# Nanobody changes against 3-hydroxybutyryl-CoA dehydratase

The target is 3-hydroxybutyryl-CoA dehydratase from Negativicutes.

Target sequence: MKEISKGDVFILPAKNVTQAMINHYADAAEDHNPLHIDPEFAKTTRFGGTIAHGMLSVAFIQELMIRTFGRVWLENGVIEVSFMAPVRPGEVITTEAKVTKAVPAEGQGDKLQIRMQVVCLNGKKEKVIKGTTEVIVS

Starting nanobody, numbered sequentially rather than by an antibody scheme: QVQLQESGGGLVEAGGSLRLSCLGSGLTSIFYKMGWFRQAPGKEREFVASIRLRSGSTNYADSVKGRFTISRDNAKNTVYLQMSSLKPEDTAVYYCAGSARGGVRVWGQGTQVTVSS

Backbone model:
């Protein structure tokens, strides 16, 4: 794994969020709330149409973390996030992570505690989700 | 537009009551636990109360036991924090949080509670 330092930036290639992607996520997550998958129902809500699951955006963050840290992320990674805005079909979402802390893990000698600030942005550069990730690596 | 949305904060006199609400718009029951945390100026965010959504089991910080009650309405995707006998020390921004599998925690935006003496 590459040496990681405070200030390093990692970017997930843009995701084109389509209704098909949302429907596929609904099947995988077993979450078929009609707000996400039923356009006629969703038109009656304050959103005026379907929106992606909030956890789909978390999945983009998870993907970036897995690409960066591999199996170690699955073993001990944690994510804390706030949802800032809904994601609608047709939006293009980018995911960015910046290392804010890379220090020896307390009580674990040769391991590093890595903390990152993460964000997903839409095509207008507006935040749809923001938060932090943390992982302990060797 | 946020997926966890707090409301009910405000200014209240000591000894008074407030009820906070946390709406999980667009979220299904992916959380096994939801709760409230608070952060006073210059302090770290601290645990206040939690409820396990399937069992209804609750947990409280010692500083709020007997004064605060957490409850849920699963049909409305809403969690409540009933705060009574409020003290100036309860002044903080109160955050709703949900915990999901995979080490995931989701935070709301926070609502200000100010208790005047």
């Amino acid at each position: 794994m590459k040496e990681i330092s405070k200030g390093d930036v990692f970017i997930l290639p843009a995701k084109n969020v389509t209704q098909a992607m949302i429907n596929h996520y609904a099947d995988a997550a077993e979450d078929h709330n009609p707000l996400h998958i039923d356009p006629e129902f969703a038109k009656t809500t304050r959103f005026g149409g379907t929106i992606a699951h909030g956890m789909l955006s978390v999945a983009f963050i998870q993907e970036l973390m897995i690409r960066t840290f591999g199996r170690v992320w699955l073993e001990n990674g944690v994510i804390e996030v706030s949802f800032m805005a809904p994601v609608r079909p047709g939006e293009v979402i980018t995911t960015e992570a910046k290392v804010t802390k890379a220090v020896p893990a307390e009580g674990q000698g040769d391991k590093l505690q890595i903390r990152m600030q993460v964000v997903c942005l839409n095509g207008k550069k507006e935040k749809v989700i923001k938060g932090t990730t943390e992982v302990i690596v060797s | 537009q946020v997926q966890l949305q707090e409301s009910g904060g405000g200014l209240v006199e000591a000894g008074g009551s407030l009820r906070l609400s946390c709406l999980g718009s667009g979220l299904t029951s992916i959380f096994y636990k939801m709760g409230w945390f608070r952060q006073a100026p210059g302090k770290e965010r601290e645990f206040v109360a939690s409820i396990r959504l399937r069992s209804g089991s609750t947990n409280y910080a010692d500083s709020v036991k007997g004064r605060f009650t957490i409850s849920r309405d699963n049909a409305k995707n809403t969690v409540y924090l009933q705060m009574s006998s409020l003290k100036p020390e309860d002044t903080a921004v109160y955050y709703c949080a949900g915990s999901a599998r995979g080490g995931v925690r989701v935070w709301g935006q926070g609502t200000q509670v100010t208790v005047s003496s």

All structures and binding effects here are computed predictions, and none has been measured.

## Candidate 1: G26Q/V104L

With G26Q/V104L in place, the binder is predicted to roughly match the starting design, our initial template. In CDR1, G26 only grazes target H36, whereas Q26 hydrogen-bonds to target D31. In CDR3, V104 rests on target V58, and the longer leucine also reaches M55 and I79. This hydrophobic patch seems to have room to spare, but the added contacts bring no net gain, and the template stays.

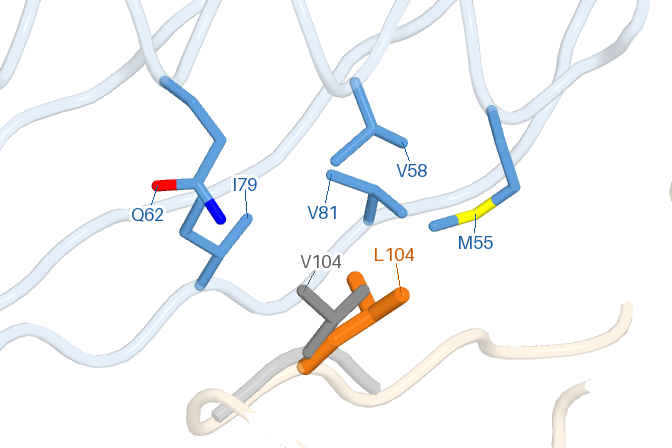
V104L beside target M55, V58 and I79, with the old side chain gray, the new one orange and target residues blue. The close-ups each come from a single predicted structure, whose polar contacts are dashed; a bond that most other predictions lack is treated as absent in the text.

## Candidate 2: S29P/G103S

The predicted effect of S29P/G103S on binding is favorable. Binder G103 makes a main-chain hydrogen bond with I79, on a target strand. Serine keeps that bond and adds packing against target V78. CDR1 position 29 has no lasting contact as either serine or proline. The new packing may help, as may stiffer loops, but the changes cannot be credited separately. Both enter the template.

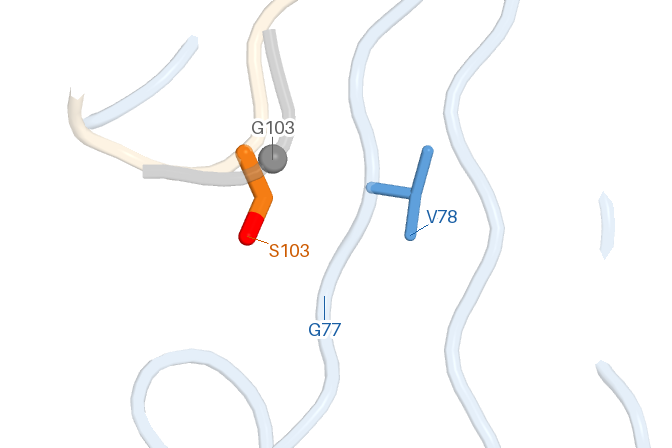
G103S next to target G77 and V78.

## Candidate 3: R105N/V106P

Against the template, R105N/V106P is expected to lose heavily on binding. Binder R105 pairs its backbone with target I79 and V81, as in a β-sheet, while V106 lies against target F83. The variant cannot be placed reliably on the target. Proline fits poorly into a regular strand, so it may distort this pairing. Neither change is kept.

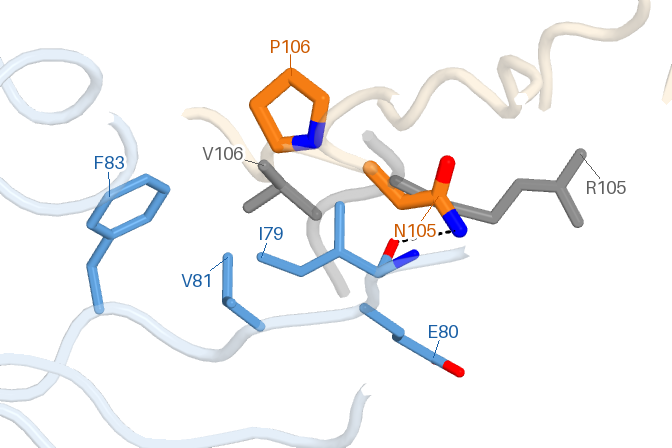
R105N/V106P with target I79, E80, V81 and F83.

## Candidate 4: G102L/S103W

For G102L/S103W, predicted affinity falls far below the template's. Binder G102 has a backbone hydrogen bond to target Q62, which dwindles to a marginal contact with leucine. W103 retains the serine's packing on target V78 and its main-chain bond to I79. The lost bond, or the strain of fitting bulky neighbors into the loop, could account for the drop. The template stands.

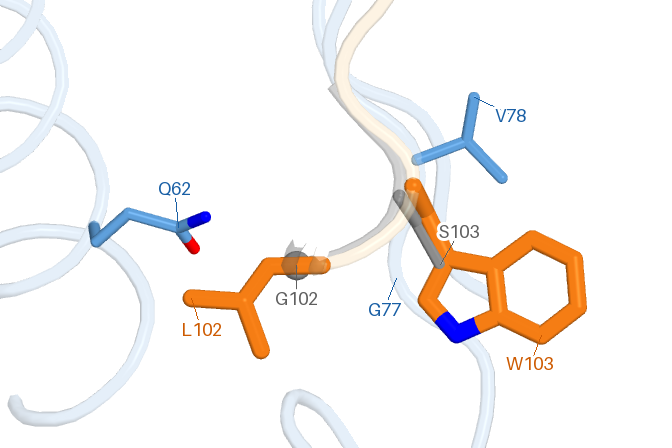
G102L/S103W near target Q62, G77 and V78.

## Candidate 5: M34V/S55D

The M34V/S55D variant is compared with the template, and its modelled binding is judged better. Neither binder position, 34 in CDR1 or 55 in CDR2, holds a steady contact with the target before or after, so the contacts do not explain the gain. An indirect effect on loop shape or charge is possible. Both changes carry forward.

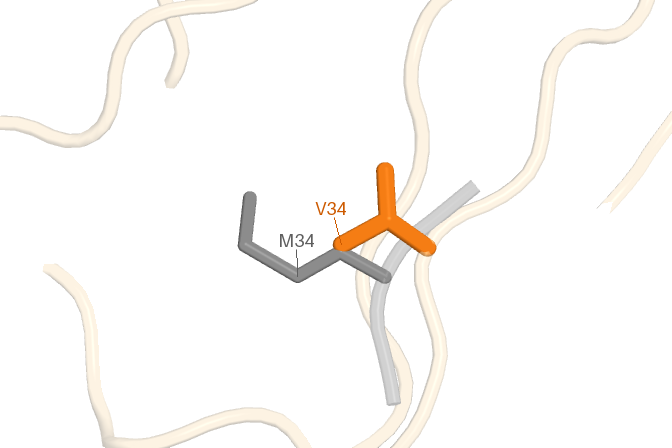
M34V, with no target residue near enough to be drawn.

## Candidate 6: V104P/R105L

With V104P/R105L in place, the binder is predicted to underperform the template by a wide margin. In the template, V104 sits on target M55 and V58, and R105 leans on target E80 while pairing with I79 and V81. The variant has no dependable binding geometry. Proline may bend the pairing segment, although replacing arginine with leucine beside an acidic residue could also cost something. Both are dropped.

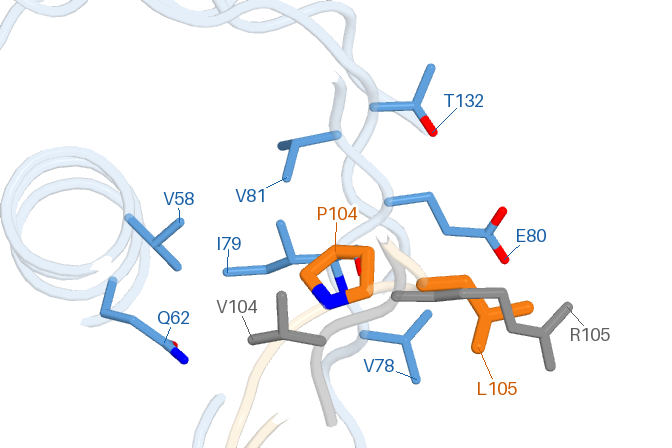
V104P/R105L laid onto the template's pose, near target V58, I79, E80 and V81.

## Candidate 7: S103D/V106T

The computed effect of S103D/V106T on binding is strongly unfavorable. D103 still meets target V78 and I79, and T106 still meets target F83, but binder R105 loses its packing on target E80. The chemistry may be at fault: a carboxylate beside valine and a hydroxyl against phenylalanine would each shed water without a polar partner in return. The template is retained.

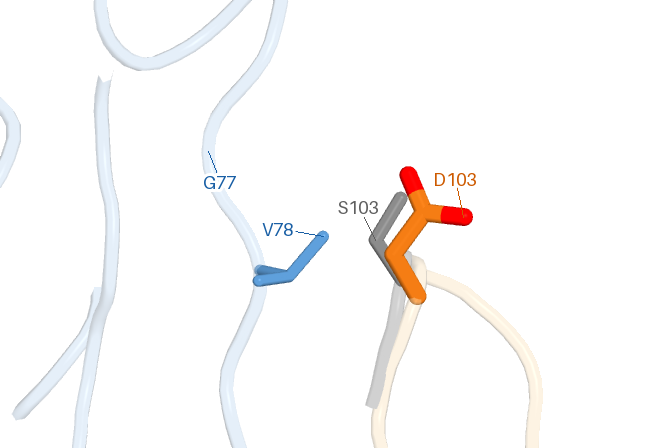
S103D beside target G77 and V78.

## Candidate 8: G102Q/S103Y

Against the template, G102Q/S103Y is predicted to lose on binding. Binder position 102 only brushes target Q62, as glycine or glutamine. Y103 preserves the contacts with target V78 and I79, while binder R105 comes away from target E80. As with G102L/S103W, larger side chains find no new partners, which suggests that this part of the loop is better kept small. Neither is adopted.

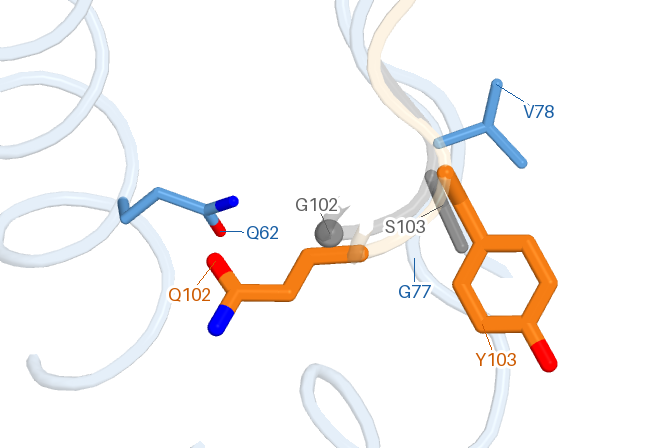
G102Q/S103Y with target Q62, G77 and V78.

## Candidate 9: T28Y/A100I

For T28Y/A100I, modelled affinity falls relative to the template. Binder T28 has a glancing contact with target F83, and tyrosine makes no stable contact at all. In CDR3, I100 turns alanine's light touch on target M55 into real packing, and binder R105 gains a salt bridge to target E80. These apparent gains leave the loss unexplained, and the pair is set aside.

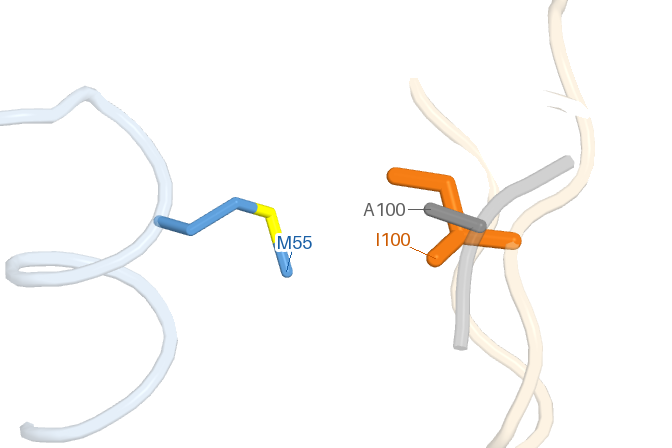
A100I next to target M55.

## Candidate 10: G26A/V106F

When G26A/V106F is weighed against the template, its predicted binding comes out far worse. A26 gives up glycine's faint contacts with target L35 and H36. Where binder V106 rests on target F83, phenylalanine also reaches M55, V58 and V81, and the binder shifts on the target. The ring suits these hydrophobic partners chemically, but making room for it may disturb the overall fit. The template stays.

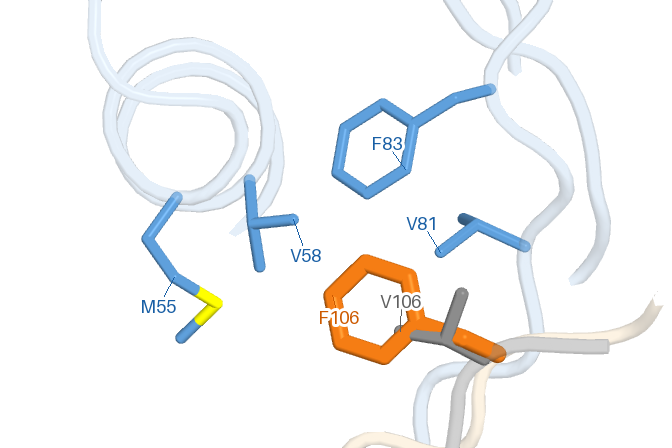
V106F among target M55, V58, V81 and F83.

## Candidate 11: G26L/I30S

With G26L/I30S in place, the binder is predicted to outperform the template. L26 loses glycine's marginal contacts with target L35 and H36. Binder I30, which lies on target M55 in the starting design, has no steady partner in the current template, whereas S30 does pack there. The pose moves, bringing binder P29 onto target D31 and taking R105 off target E80. A better seating of CDR1 may be responsible, though neither change is tested alone. Both join the template.

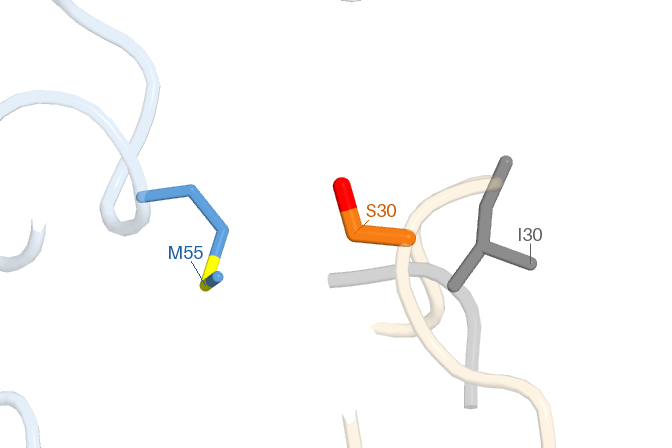
I30S beside target M55.

## Candidate 12: T28V/V104P

The modelled effect of T28V/V104P on binding is very unfavorable. In the template, T28 skims target D31 and M55, and V104 nestles against target V58 and I79. No trustworthy pose emerges for the variant. V104P has now given this result with different companions, which points toward proline disturbing the CDR3 strand. The pair is discarded.

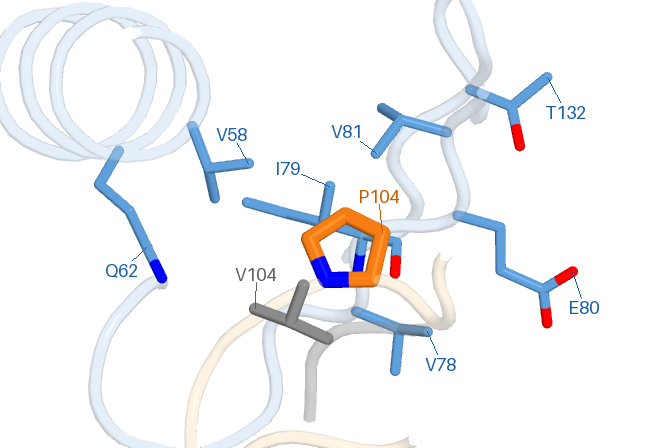
V104P laid onto the template's pose, near target V58, I79 and V81.

## Candidate 13: G102S/V104I

Against the template, G102S/V104I is expected to roughly tie on binding. S102 stays at the fringe of target Q62 and G77, as glycine does. I104 keeps valine's contacts with target V58 and I79 and adds M55. As with leucine earlier, a larger aliphatic residue seems tolerated here without evident benefit, and the template is unchanged.

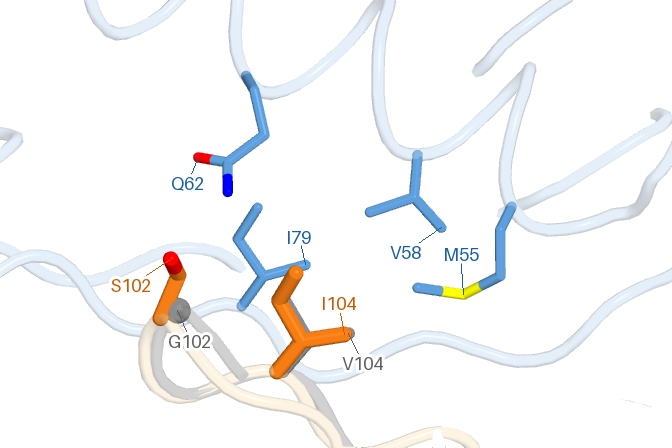
G102S/V104I with target M55, V58, Q62 and I79.

## Candidate 14: P29D/R105P

For P29D/R105P, predicted affinity falls sharply relative to the template. Binder P29 lies against target D31, and R105 pairs with target I79 and V81, but the variant's placement is too uncertain to assign contacts. Proline at 105 lacks the amide hydrogen that strand pairing uses, and aspartate at 29 could repel target D31. Either may contribute, and neither is kept.

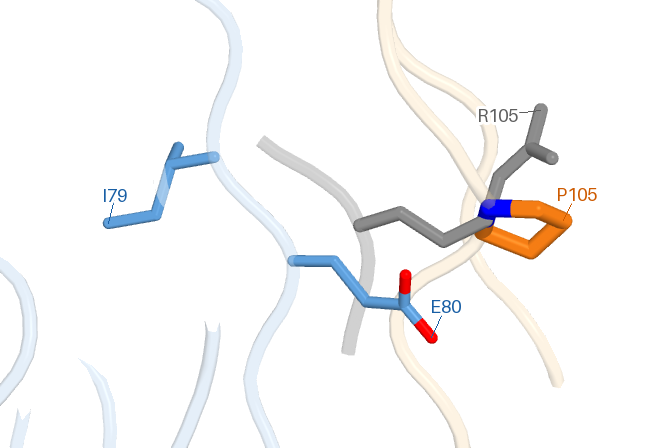
R105P next to target I79 and E80.

## Candidate 15: P29V/R105N

The P29V/R105N variant is set against the template, and its computed binding is judged worse. V29 keeps only a trace of proline's packing on target D31. N105 preserves the backbone pairing with target I79 and V81, and both hydrogen-bonds to and packs against E80, while binder L26 picks up target N33. Losing proline's packing or arginine's charge may outweigh these additions, so the template stands. That N105 can pair at all suggests V106P is the more disruptive change in candidate 3.

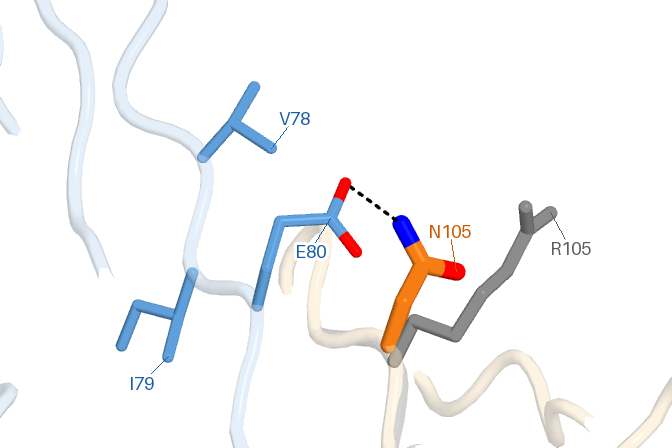
R105N alongside target V78, I79 and E80.

## Candidate 16: S30D/S103A

With S30D/S103A in place, the binder about matches the template in predicted binding. D30 sits on target M55 as serine does, and A103 keeps both the packing on target V78 and the main-chain bond to I79. The hydroxyl at 103 therefore looks dispensable. Neither change is carried forward.

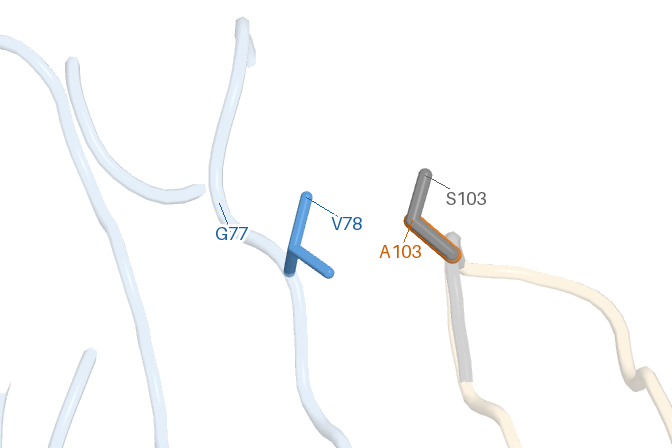
S103A near target G77 and V78.

## The resulting design and what this target wants

The best design combines S29P/G103S, M34V/S55D and G26L/I30S. It is predicted to bind far better than the start, with a confidently modelled interface.

Final sequence: QVQLQESGGGLVEAGGSLRLSCLGSLLTPSFYKVGWFRQAPGKEREFVASIRLRDGSTNYADSVKGRFTISRDNAKNTVYLQMSSLKPEDTAVYYCAGSARGSVRVWGQGTQVTVSS

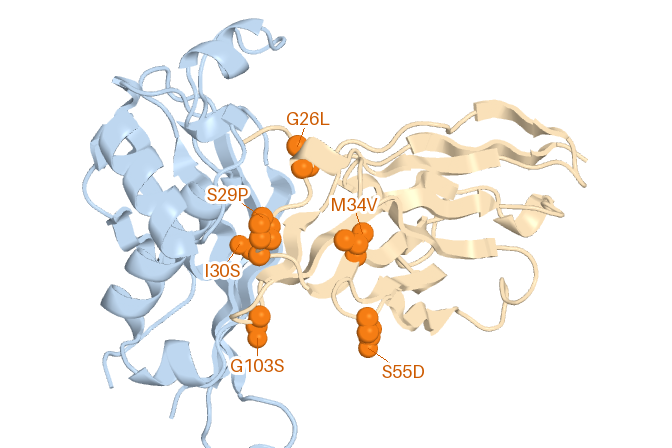
The whole final complex, with the target pale blue, the binder pale orange and side chains that differ from the start as orange spheres.

The predictions favor a binder that lays a strand alongside target V78 to F83. Binder S103, R105 and framework W107 supply the backbone pairing with target I79 and V81, and W107 also engages E80 and S82. The binder's N-terminus extends the interface: Q1 pairs with target A52 and lies against H53, G54 and F83, V2 meets target F47, and Q3 hydrogen-bonds to the backbone of target F83 and M84.

Along the binder's strand, the preference is for glycine or serine at 102, serine or alanine at 103, an aliphatic residue at 104, arginine at 105 and valine at 106. In CDR1, the favored arrangement puts P29 against target D31 and a short side chain, serine or aspartate, at 30 against target M55.

The predictions argue against proline anywhere from 104 to 106, bulk at 102 and 103, and probably an acid at 103 or a polar or aromatic residue at 106. Because the changes all come in pairs, these preferences remain inferences. Extra contacts alone are a poor guide to predicted binding, so preserve the strand pairing first and choose side chains that fit around it.